Client: The target is a toxin from Polaribacter: MADYKLSIKAEFDLTVMYEFGISKFGLSQAQNYFISMHETFKVLSKNNDLGRDASEYINELKRFTYKSHTIFYLIRTEGILIIRVLSQRMDYEFNLTLD

The starting antibody Fv is: VH: QVQLVQSGAEVKKPGSSVKVSCKASGGNDNILNLGWVRQAPGQGLEWVGSVLPFFRVPNYARKFQGRVTITADKSSNIAYMELTSLRFEDTAVYYCARFLGVRKSESPDYYTMLVDVWGQGTTVTVSS VL: QSALTQPPSASGSPGQSVTISCTGTYNKKEKDMDVSWYQQHAGKVPKLMIFEVSKRPSGVPDRFSGSKSGNTASLTVSGLQAEDEADYYCSSVDLDEDELVFGGGTKLTVL

Predicted complex (target, then binder):
């Protein structure tokens, strides 16, 4: 089954994003944005190569921009692993620094 | 004020399963991230896992992978944790927890990963 | 490496200051641990005392303070009082295991 999983950091990225979206745009708009994000994750899980190369940050990392956010993911046997969901204002190198 | 109210104590036999529920209540229908932390008698806190009810995609501690299922119903604000193939070592208090994301004001690279609301705990006793 | 190491116990007399350490084996250069601290009285649920290393939630007295130096976070309880006797846990994200981690806990005894 091709699907997606979230890293714990991606889970928290989405949590912060949702809370911010509610405070700025209201519950309905935040929910609509999350519906679109979920559908984007599903599309990426079925079409793994839609993302662009982001291996300058992490080996084999892919990136896909959706509106004001960039989805960073790795390809896995059962689909994709979402590593981070960062706003375009964030420092990608700092947030994706290799350990 | 958000409150997390859990289901009652359970006594289970080894090899069976337990399902603990947690209802979030208060003036807030926007709770996104609920999780579970357990504490065996005389032991420390152990993260079990968490779920984003909107996405229904859980994260589990490696220790529980394959035996735990965490689900949530965003419409009712109820989360569930089911633990299967119970062992004596699973005897613990299981806490429901709300994870809160707080954006740091000076840098978008940092956010707190904290539990700000704890349920009252559900005691699960595994004995023959 | 992501275990958080705490001393199993600490003690002090009323009015003294006690510091509890939390050391991560995750010691990459500039990547700081974002540490939270929880207090748990016997038979009670845990309570958030410190988040983001040094911030206090509303209602937590300022005699509880947090700091960090290198790969070690510290919780300091100044002006020690009898009600501070409890277990204290640090917590952070384990990047290697992709999970939330708690330290083993420190039992604080007020003498």
């Amino acid at each position: 089954m091709a699907d997606y999983k979230l890293s714990i950091k991606a889970e928290f990225d989405l949590t912060v994003m949702y809370e911010f979206g509610i405070s700025k745009f209201g519950l309905s708009q935040a929910q609509n944005y999350f519906i679109s994000m979920h559908e984007t994750f599903k599309v990426l899980s079925k079409n793994n190569d839609l993302g662009r190369d982001a291996s300058e940050y992490i080996n084999e990392l892919k990136r896909f921009t959706y509106k004001s956010h960039t989805i960073f993911y790795l390809i896995r046997t059962e689909g994709i692993l979402i590593i981070r969901v960062l706003s375009q204002r964030m420092d990608y190198e700092f947030n994706l620094t290799l350990d | 004020q958000v409150q997390l109210v859990q289901s009652g104590a359970e006594v289970k036999k080894p090899g069976s399963s337990v399902k603990v529920s947690c209802k979030a209540s208060g003036g807030n229908d926007n709770i996104l991230n609920l999780g579970w932390v357990r504490q065996a008698p005389g032991q420390g806190l152990e993260w079990v896992g968490s779920v984003l009810p909107f996405f229904r995609v859980p994260n589990y501690a490696r220790k529980f992978q394959g035996r735990v299922t965490i689900t949530a119903d965003k419409s009712s604000n109820i989360a569930y944790m089911e633990l299967t193939s119970l062992r004596f070592e699973d005897t613990a208090v299981y806490y429901c927890a709300r994870f809160l994301g707080v954006r740091k004001s000076e840098s978008p690279d940092y956010y707190t990963m904290l539990v700000d609301v704890w349920g009252q705990g559900t005691t699960v006793t595994v004995s023959s | 490496q992501s275990a958080l190491t705490q001393p199993p116990s600490a003690s002090g007399s009323p009015g003294q200051s006690v510091t509890i350490s939390c050391t991560g084996t995750y010691n990459k250069k500039e990547k700081d641990m974002d540490v939270s601290w929880y207090q748990q009285h016997a038979g009670k649920v845990p309570k958030l005392m410190i988040f983001e290393v040094s911030k206090r939630p509303s209602g937590v007295p300022d005699r509880f303070s947090g700091s960090k130096s290198g790969n070690t976070a510290s919780l300091t309880v100044s002006g020690l009082q009898a009600e501070d006797e409890a277990d204290y846990y640090c917590s952070s994200v384990d990047l290697d295991e992709d999970e939330l981690v708690f330290g083993g806990g420190t039992k604080l005894t007020v003498l």

How does it sit?

Consultant: Every structure and binding outcome here is computed, not measured. HC and LC mark the binder's heavy and light chains, each numbered sequentially; residues without a prefix are the target's.

HC N33, HC S50 and HC N59 all hydrogen-bond to E11, and HC N59 also bonds to the L6 backbone. HC L52, HC F54 and HC F55 cover a largely hydrophobic patch around L14 and F34. The third heavy-chain loop reaches F12, V16, M90 and F94, while the light chain touches I8, K9 and D99.

Client: Tag the prediction for HC N59→K/G101→V/Y110→F: better, worse or tie.

Consultant: Worse, by far. No reliable pose emerges. Lysine probably cannot reproduce the short hydrogen bonds from HC N59 to L6 and E11, but the added bulk at HC 101, near T15, and the lost hydroxyl at HC 110, beside F94, cannot be judged separately.

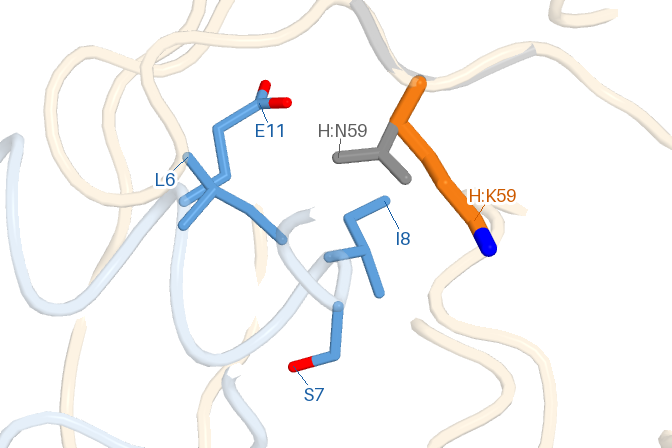
HC N59→K is overlaid on the earlier pose near L6, I8 and E11, with the old side chain gray, the new one orange and target residues blue. The close-ups each come from a single predicted structure, whose polar contacts are dashed; the description keeps to bonds found in a majority of the models.

Client: True or false: with HC F54→N/LC D98→N, predicted binding falls below the incumbent's.

Consultant: True, far below, and the pose is uncertain. HC F54 lay against F34 and I35, a greasy surface that should suit asparagine poorly. LC D98 also loses its charge beside I8, so either change could be responsible.

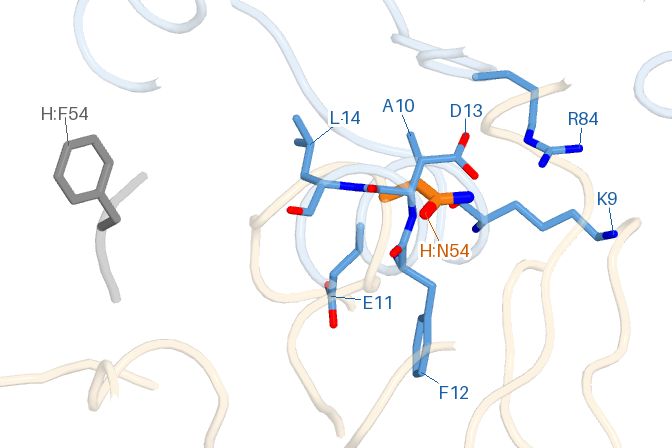
HC F54→N is overlaid on the earlier pose, with K9 through L14 and R84 drawn.

Client: In the model, does HC L52→E/N59→V tighten or loosen the complex?

Consultant: It loosens it greatly, leaving no dependable pose. Glutamate replaces a leucine that touched E11 and L14, plausibly repelling E11. Valine has no side-chain group to replace the hydrogen bonds of HC N59.

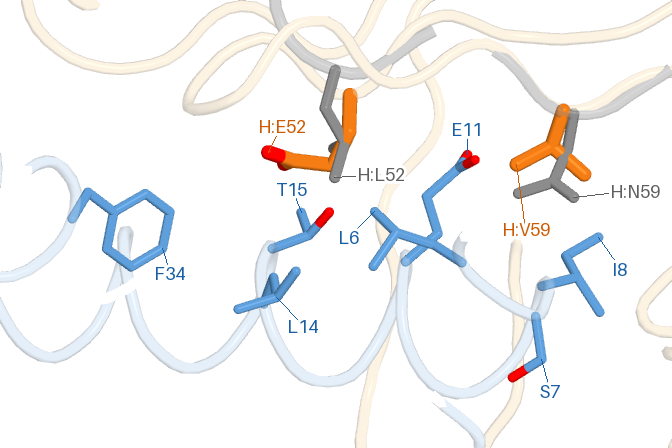
HC L52→E/N59→V is overlaid on the earlier pose near L6, E11 and L14.

Client: Is HC L32→M/N59→Q predicted to be better, worse or tied?

Consultant: Much worse, with no trustworthy placement. Glutamine keeps the amide but adds a carbon, which may overshoot L6 and E11. Methionine might also fit less well where HC L32 met T15, Y18 and F34.

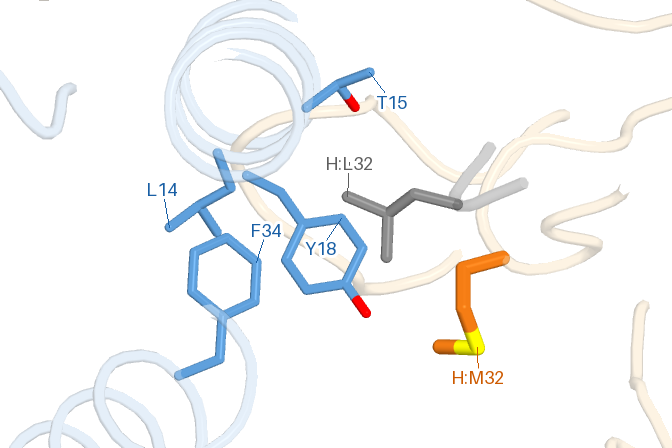
HC L32→M is overlaid on the earlier pose near T15, Y18 and F34.

Client: True or false: HC N59→F/F99→Y is expected to bind less well than the incumbent.

Consultant: True, by a wide margin. The new contacts are uncertain, but phenylalanine puts a bulky nonpolar ring where HC N59 made two hydrogen bonds. HC F99 only grazed T15, and the effect of its new hydroxyl is unknown.

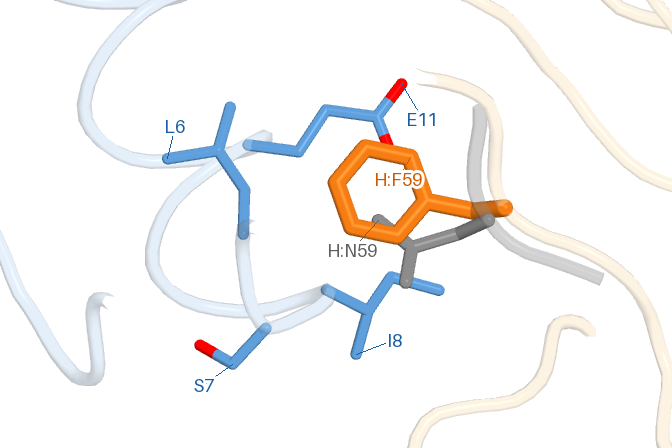
HC N59→F is shown with L6, S7, I8 and E11.

Client: Does HC L52→V/F55→L/Y110→Q tighten or loosen the modelled complex?

Consultant: It loosens it. HC V52 trades E11 and L14 for F34. HC L55 keeps F34 and H38 but no longer reaches L14 or F41. HC Q110 still meets F94, though HC D109 loses its bond to N95. Shrinking two neighboring hydrophobic residues may leave L14 poorly covered, despite new contacts elsewhere with D13 and I8.

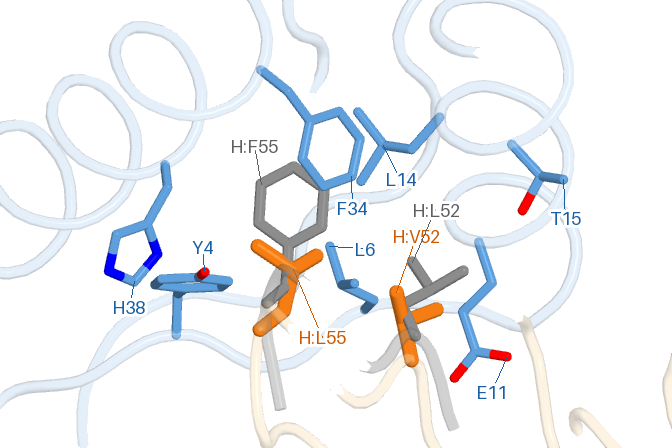
HC L52→V/F55→L is shown with E11, L14, F34 and H38.

Client: How would you tag the prediction for HC N30→D/HC F55→S/LC D98→N?

Consultant: Far worse, without a settled pose. Serine is probably too small and polar to replace HC F55 against L14, F34, H38 and F41. HC N30 only brushed Y18 and I22, but LC D98 is neutralized again, so the blame may be shared.

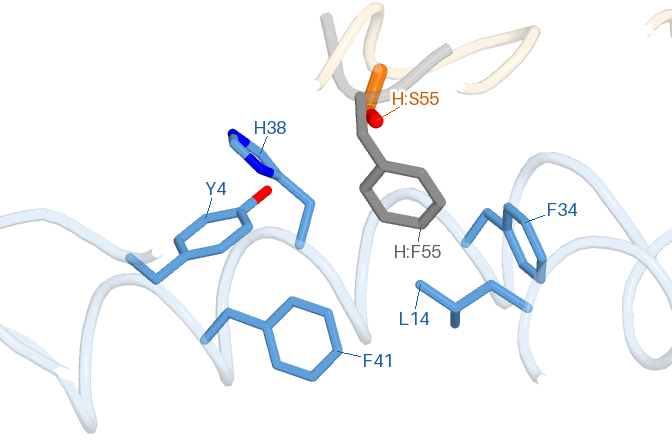
HC F55→S is overlaid on the earlier pose near L14, F34, H38 and F41.

Client: True or false: HC L52→Y alone weakens predicted binding.

Consultant: True. Leucine fitted against E11 and L14, whereas the tyrosine variant cannot be placed reliably. I infer that this spot has too little room for the larger ring.

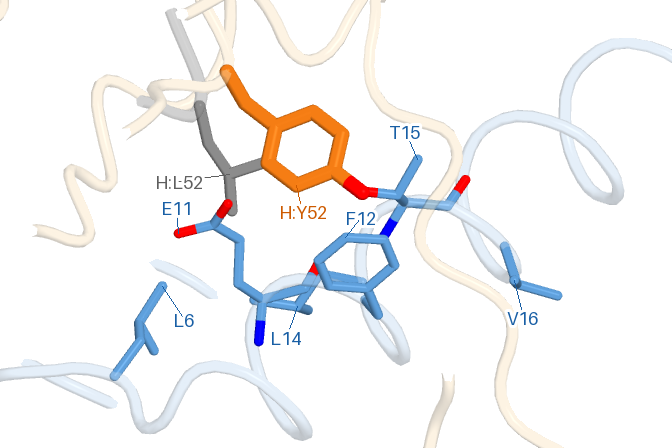
HC L52→Y is overlaid on the earlier pose near E11, L14 and T15.

Client: Is the modelled complex tighter or looser with HC N30→S/F54→L/G101→V?

Consultant: Much looser, and its geometry is unresolved. HC 54 loses its ring against F34 and I35, HC 30 shrinks near Y18, and HC 101 gains bulk near T15, V16 and E19. Replacing glycine could strain the loop, but nothing isolates that.

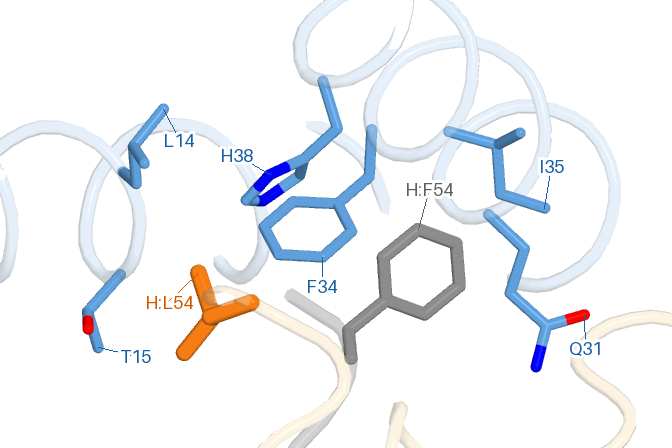
HC F54→L is shown with Q31, F34 and I35.

Client: Better, worse or tie in the predictions: HC S50→A/HC Y111→V/LC D98→E?

Consultant: Far worse, so the starting design remains the incumbent. Alanine cannot hydrogen-bond to E11 as HC S50 did, valine offers F12 and V16 less surface, and the acid beside I8 grows longer. With no credible pose, all three are suspects.

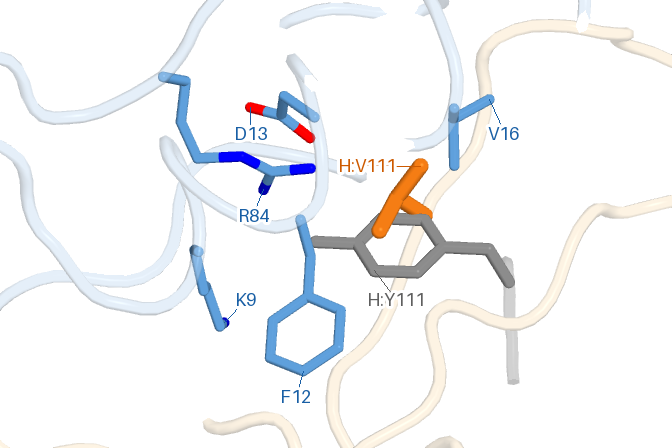
HC Y111→V is shown with F12, D13 and V16.

Client: True or false: HC E106→G/LC K29→I is predicted to bind less well than the incumbent.

Consultant: False; it is predicted to bind better and becomes the incumbent. Neither new residue holds a steady target contact, and of the old pair only LC K29 skimmed T97. The benefit may be indirect. HC D109 leaves the like-charged D91 and rests on M90, giving up F94 and N95, while HC Y111 gains packing against D13 and a bond to its backbone. Glycine may let the loop settle differently, but neither change is tested alone.

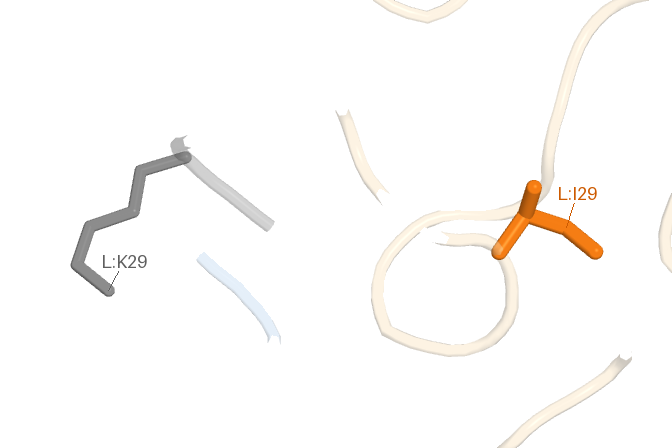
LC K29→I is shown with the old binder laid onto the new pose and no target residue close enough to draw.

Client: Does HC N33→L/F54→L/F55→I tighten or loosen the computed complex?

Consultant: It tightens it, and all three changes carry forward. HC L33 gives up hydrogen bonds to E11 and T15 but lies against E11 and F12. HC L54 keeps F34 and I35 and adds Q31; HC I55 keeps only F34 and H38. Some neighboring contacts lapse, while LC L95 reaches D99. Nonpolar contact with F12 may outweigh the losses. Since HC F54→L also appeared in a much poorer variant, its companions evidently matter.

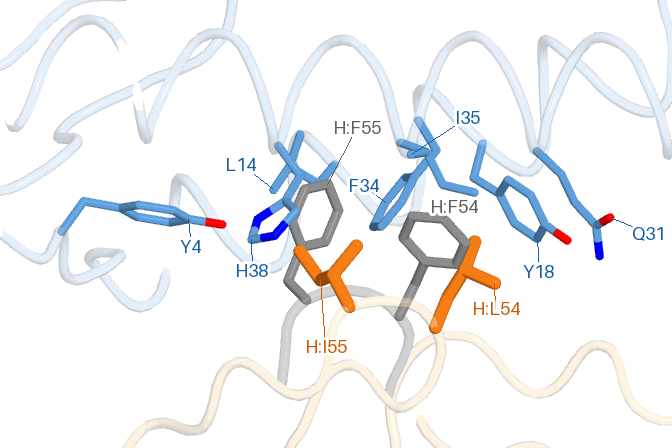
HC F54→L/F55→I is shown with Q31, F34, I35 and H38.

Client: Which tag does the model give HC L100→K/G101→V/S105→N?

Consultant: Worse. HC V101 touches F12 and T15 but loses the backbone hydrogen bond that glycine made to E19. Neither HC K100 nor HC N105 engages the target steadily. HC L33 comes off F12, HC W47 off I8 and HC D109 off M90, suggesting that the altered loop disturbs its neighbors.

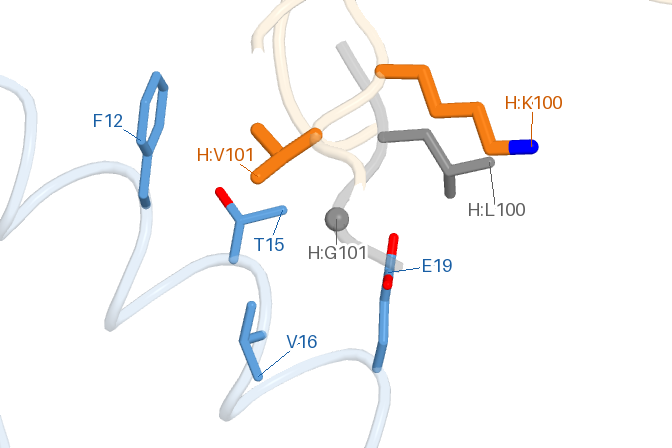
HC L100→K/G101→V is shown with F12, T15, V16 and E19.

Client: True or false: LC L100→W lowers predicted affinity.

Consultant: False; predicted affinity rises, making this the incumbent. Leucine hardly reached I8 and F12, whereas tryptophan rests against F12. HC F99 now meets F12 too, and LC V93 meets I8, although some heavy-chain contacts with T15, F34 and I35 fade. This single change earns the credit, probably because its broad ring fills spare space around F12.

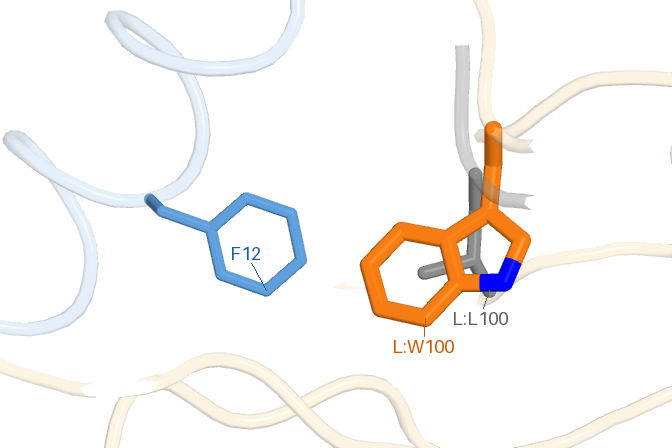
LC L100→W is shown with F12.

Client: In the model, does HC Y110→G tighten or loosen the complex?

Consultant: Neither; it is about the same, and the incumbent stays. Glycine gives up the tyrosine's contact with F94. Elsewhere, some packing against F20 and D13 goes, while HC L52 regains F34. The ring against F94 appears dispensable here.

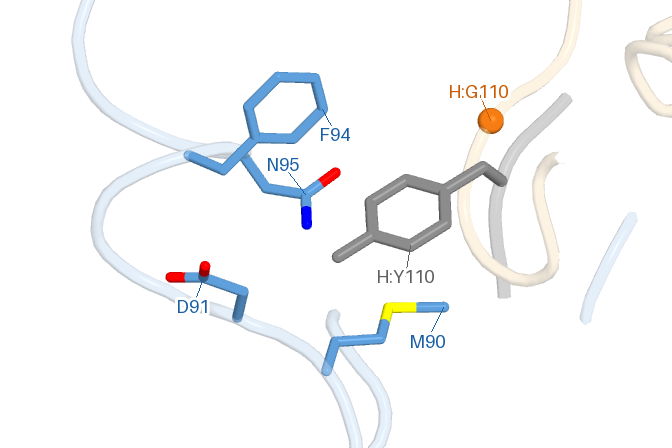
HC Y110→G is shown with M90, D91, F94 and N95.

Client: Tag the computed result for HC L33→H/HC L52→N/LC D98→W.

Consultant: Far worse, with no convincing pose. More polar side chains replace one leucine against E11 and F12 and another loosely near L14 and F34. Tryptophan also removes the LC D98 carboxylate, where the incumbent hydrogen-bonds to the I8 backbone. Any of these could contribute.

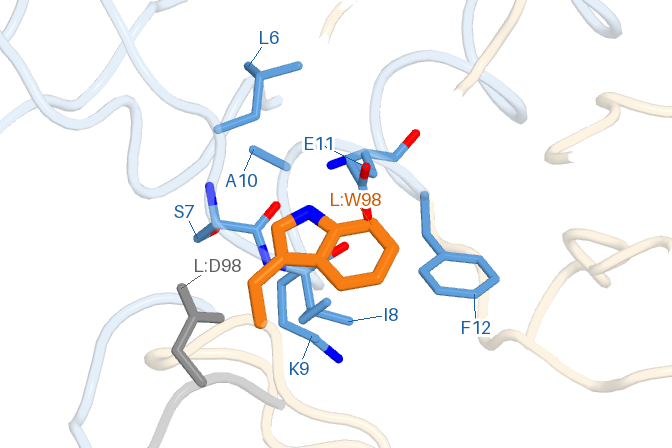
LC D98→W is overlaid on the earlier pose near S7, I8 and K9.

Client: True or false: LC D98→Y is expected to weaken binding.

Consultant: True, and greatly. Tyrosine still touches S7, but the hydrogen bond to the I8 backbone disappears, and renewed contact between HC L52 and F34 does not compensate. A short carboxylate suits a backbone NH, and this lone change suggests that a ring cannot substitute for it.

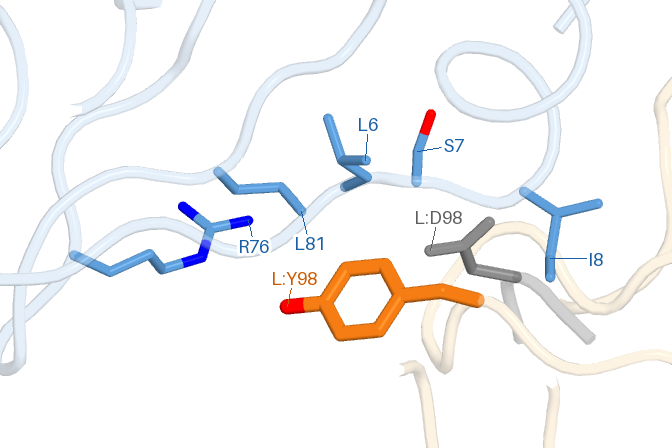
LC D98→Y is shown with S7, I8, R76 and L81.

Client: Does HC L32→R/L54→M tighten or loosen the predicted complex?

Consultant: Neither appreciably, so the incumbent stays. HC R32 keeps T15 and Y18 and forms a salt bridge with E19. HC M54 adds I35 to Y18 and F34, while HC R103 loses F20. The salt bridge may merely repay the cost of stripping water from its charges.

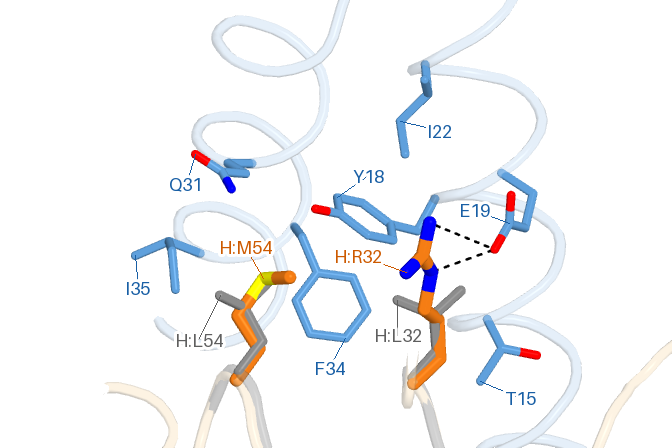
HC L32→R/L54→M is shown with T15, Y18, E19, F34 and I35.

Client: Which design comes out best overall?

Consultant: The one carrying HC N33→L/F54→L/F55→I/E106→G and LC K29→I/L100→W. It is predicted to bind far better than the start, with a confidently modelled interface.

Its sequence is: VH: QVQLVQSGAEVKKPGSSVKVSCKASGGNDNILLLGWVRQAPGQGLEWVGSVLPLIRVPNYARKFQGRVTITADKSSNIAYMELTSLRFEDTAVYYCARFLGVRKSGSPDYYTMLVDVWGQGTTVTVSS VL: QSALTQPPSASGSPGQSVTISCTGTYNKIEKDMDVSWYQQHAGKVPKLMIFEVSKRPSGVPDRFSGSKSGNTASLTVSGLQAEDEADYYCSSVDLDEDEWVFGGGTKLTVL

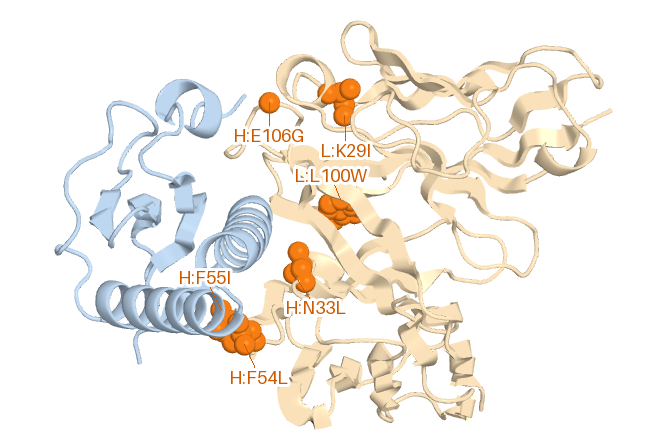
The final complex shows the target in pale blue, the binder in pale orange and side chains that differ from the start as orange spheres.

Client: What does this target want from a binder?

Consultant: The predictions favor a hydrophobic enclosure for F12: tryptophan at LC 100, supported by HC L33, HC F99, HC Y111 and HC M113. Around Y18, F34 and H38, they favor nonpolar side chains at HC 54 and HC 55, where leucine and isoleucine suffice.

They also favor short polar partners: LC D98 for the I8 backbone, HC N59 for the L6 backbone and HC S50 for E11. The case for LC D98 is the most direct, since the other two change only in combination.

They argue against aromatic rings at LC 98 and tyrosine at HC 52. Less certainly, they discourage replacing HC N59 or HC G101, shrinking HC Y111, or putting small polar residues on the F34 patch. The ring against F94 and an added salt bridge to E19 show no clear benefit.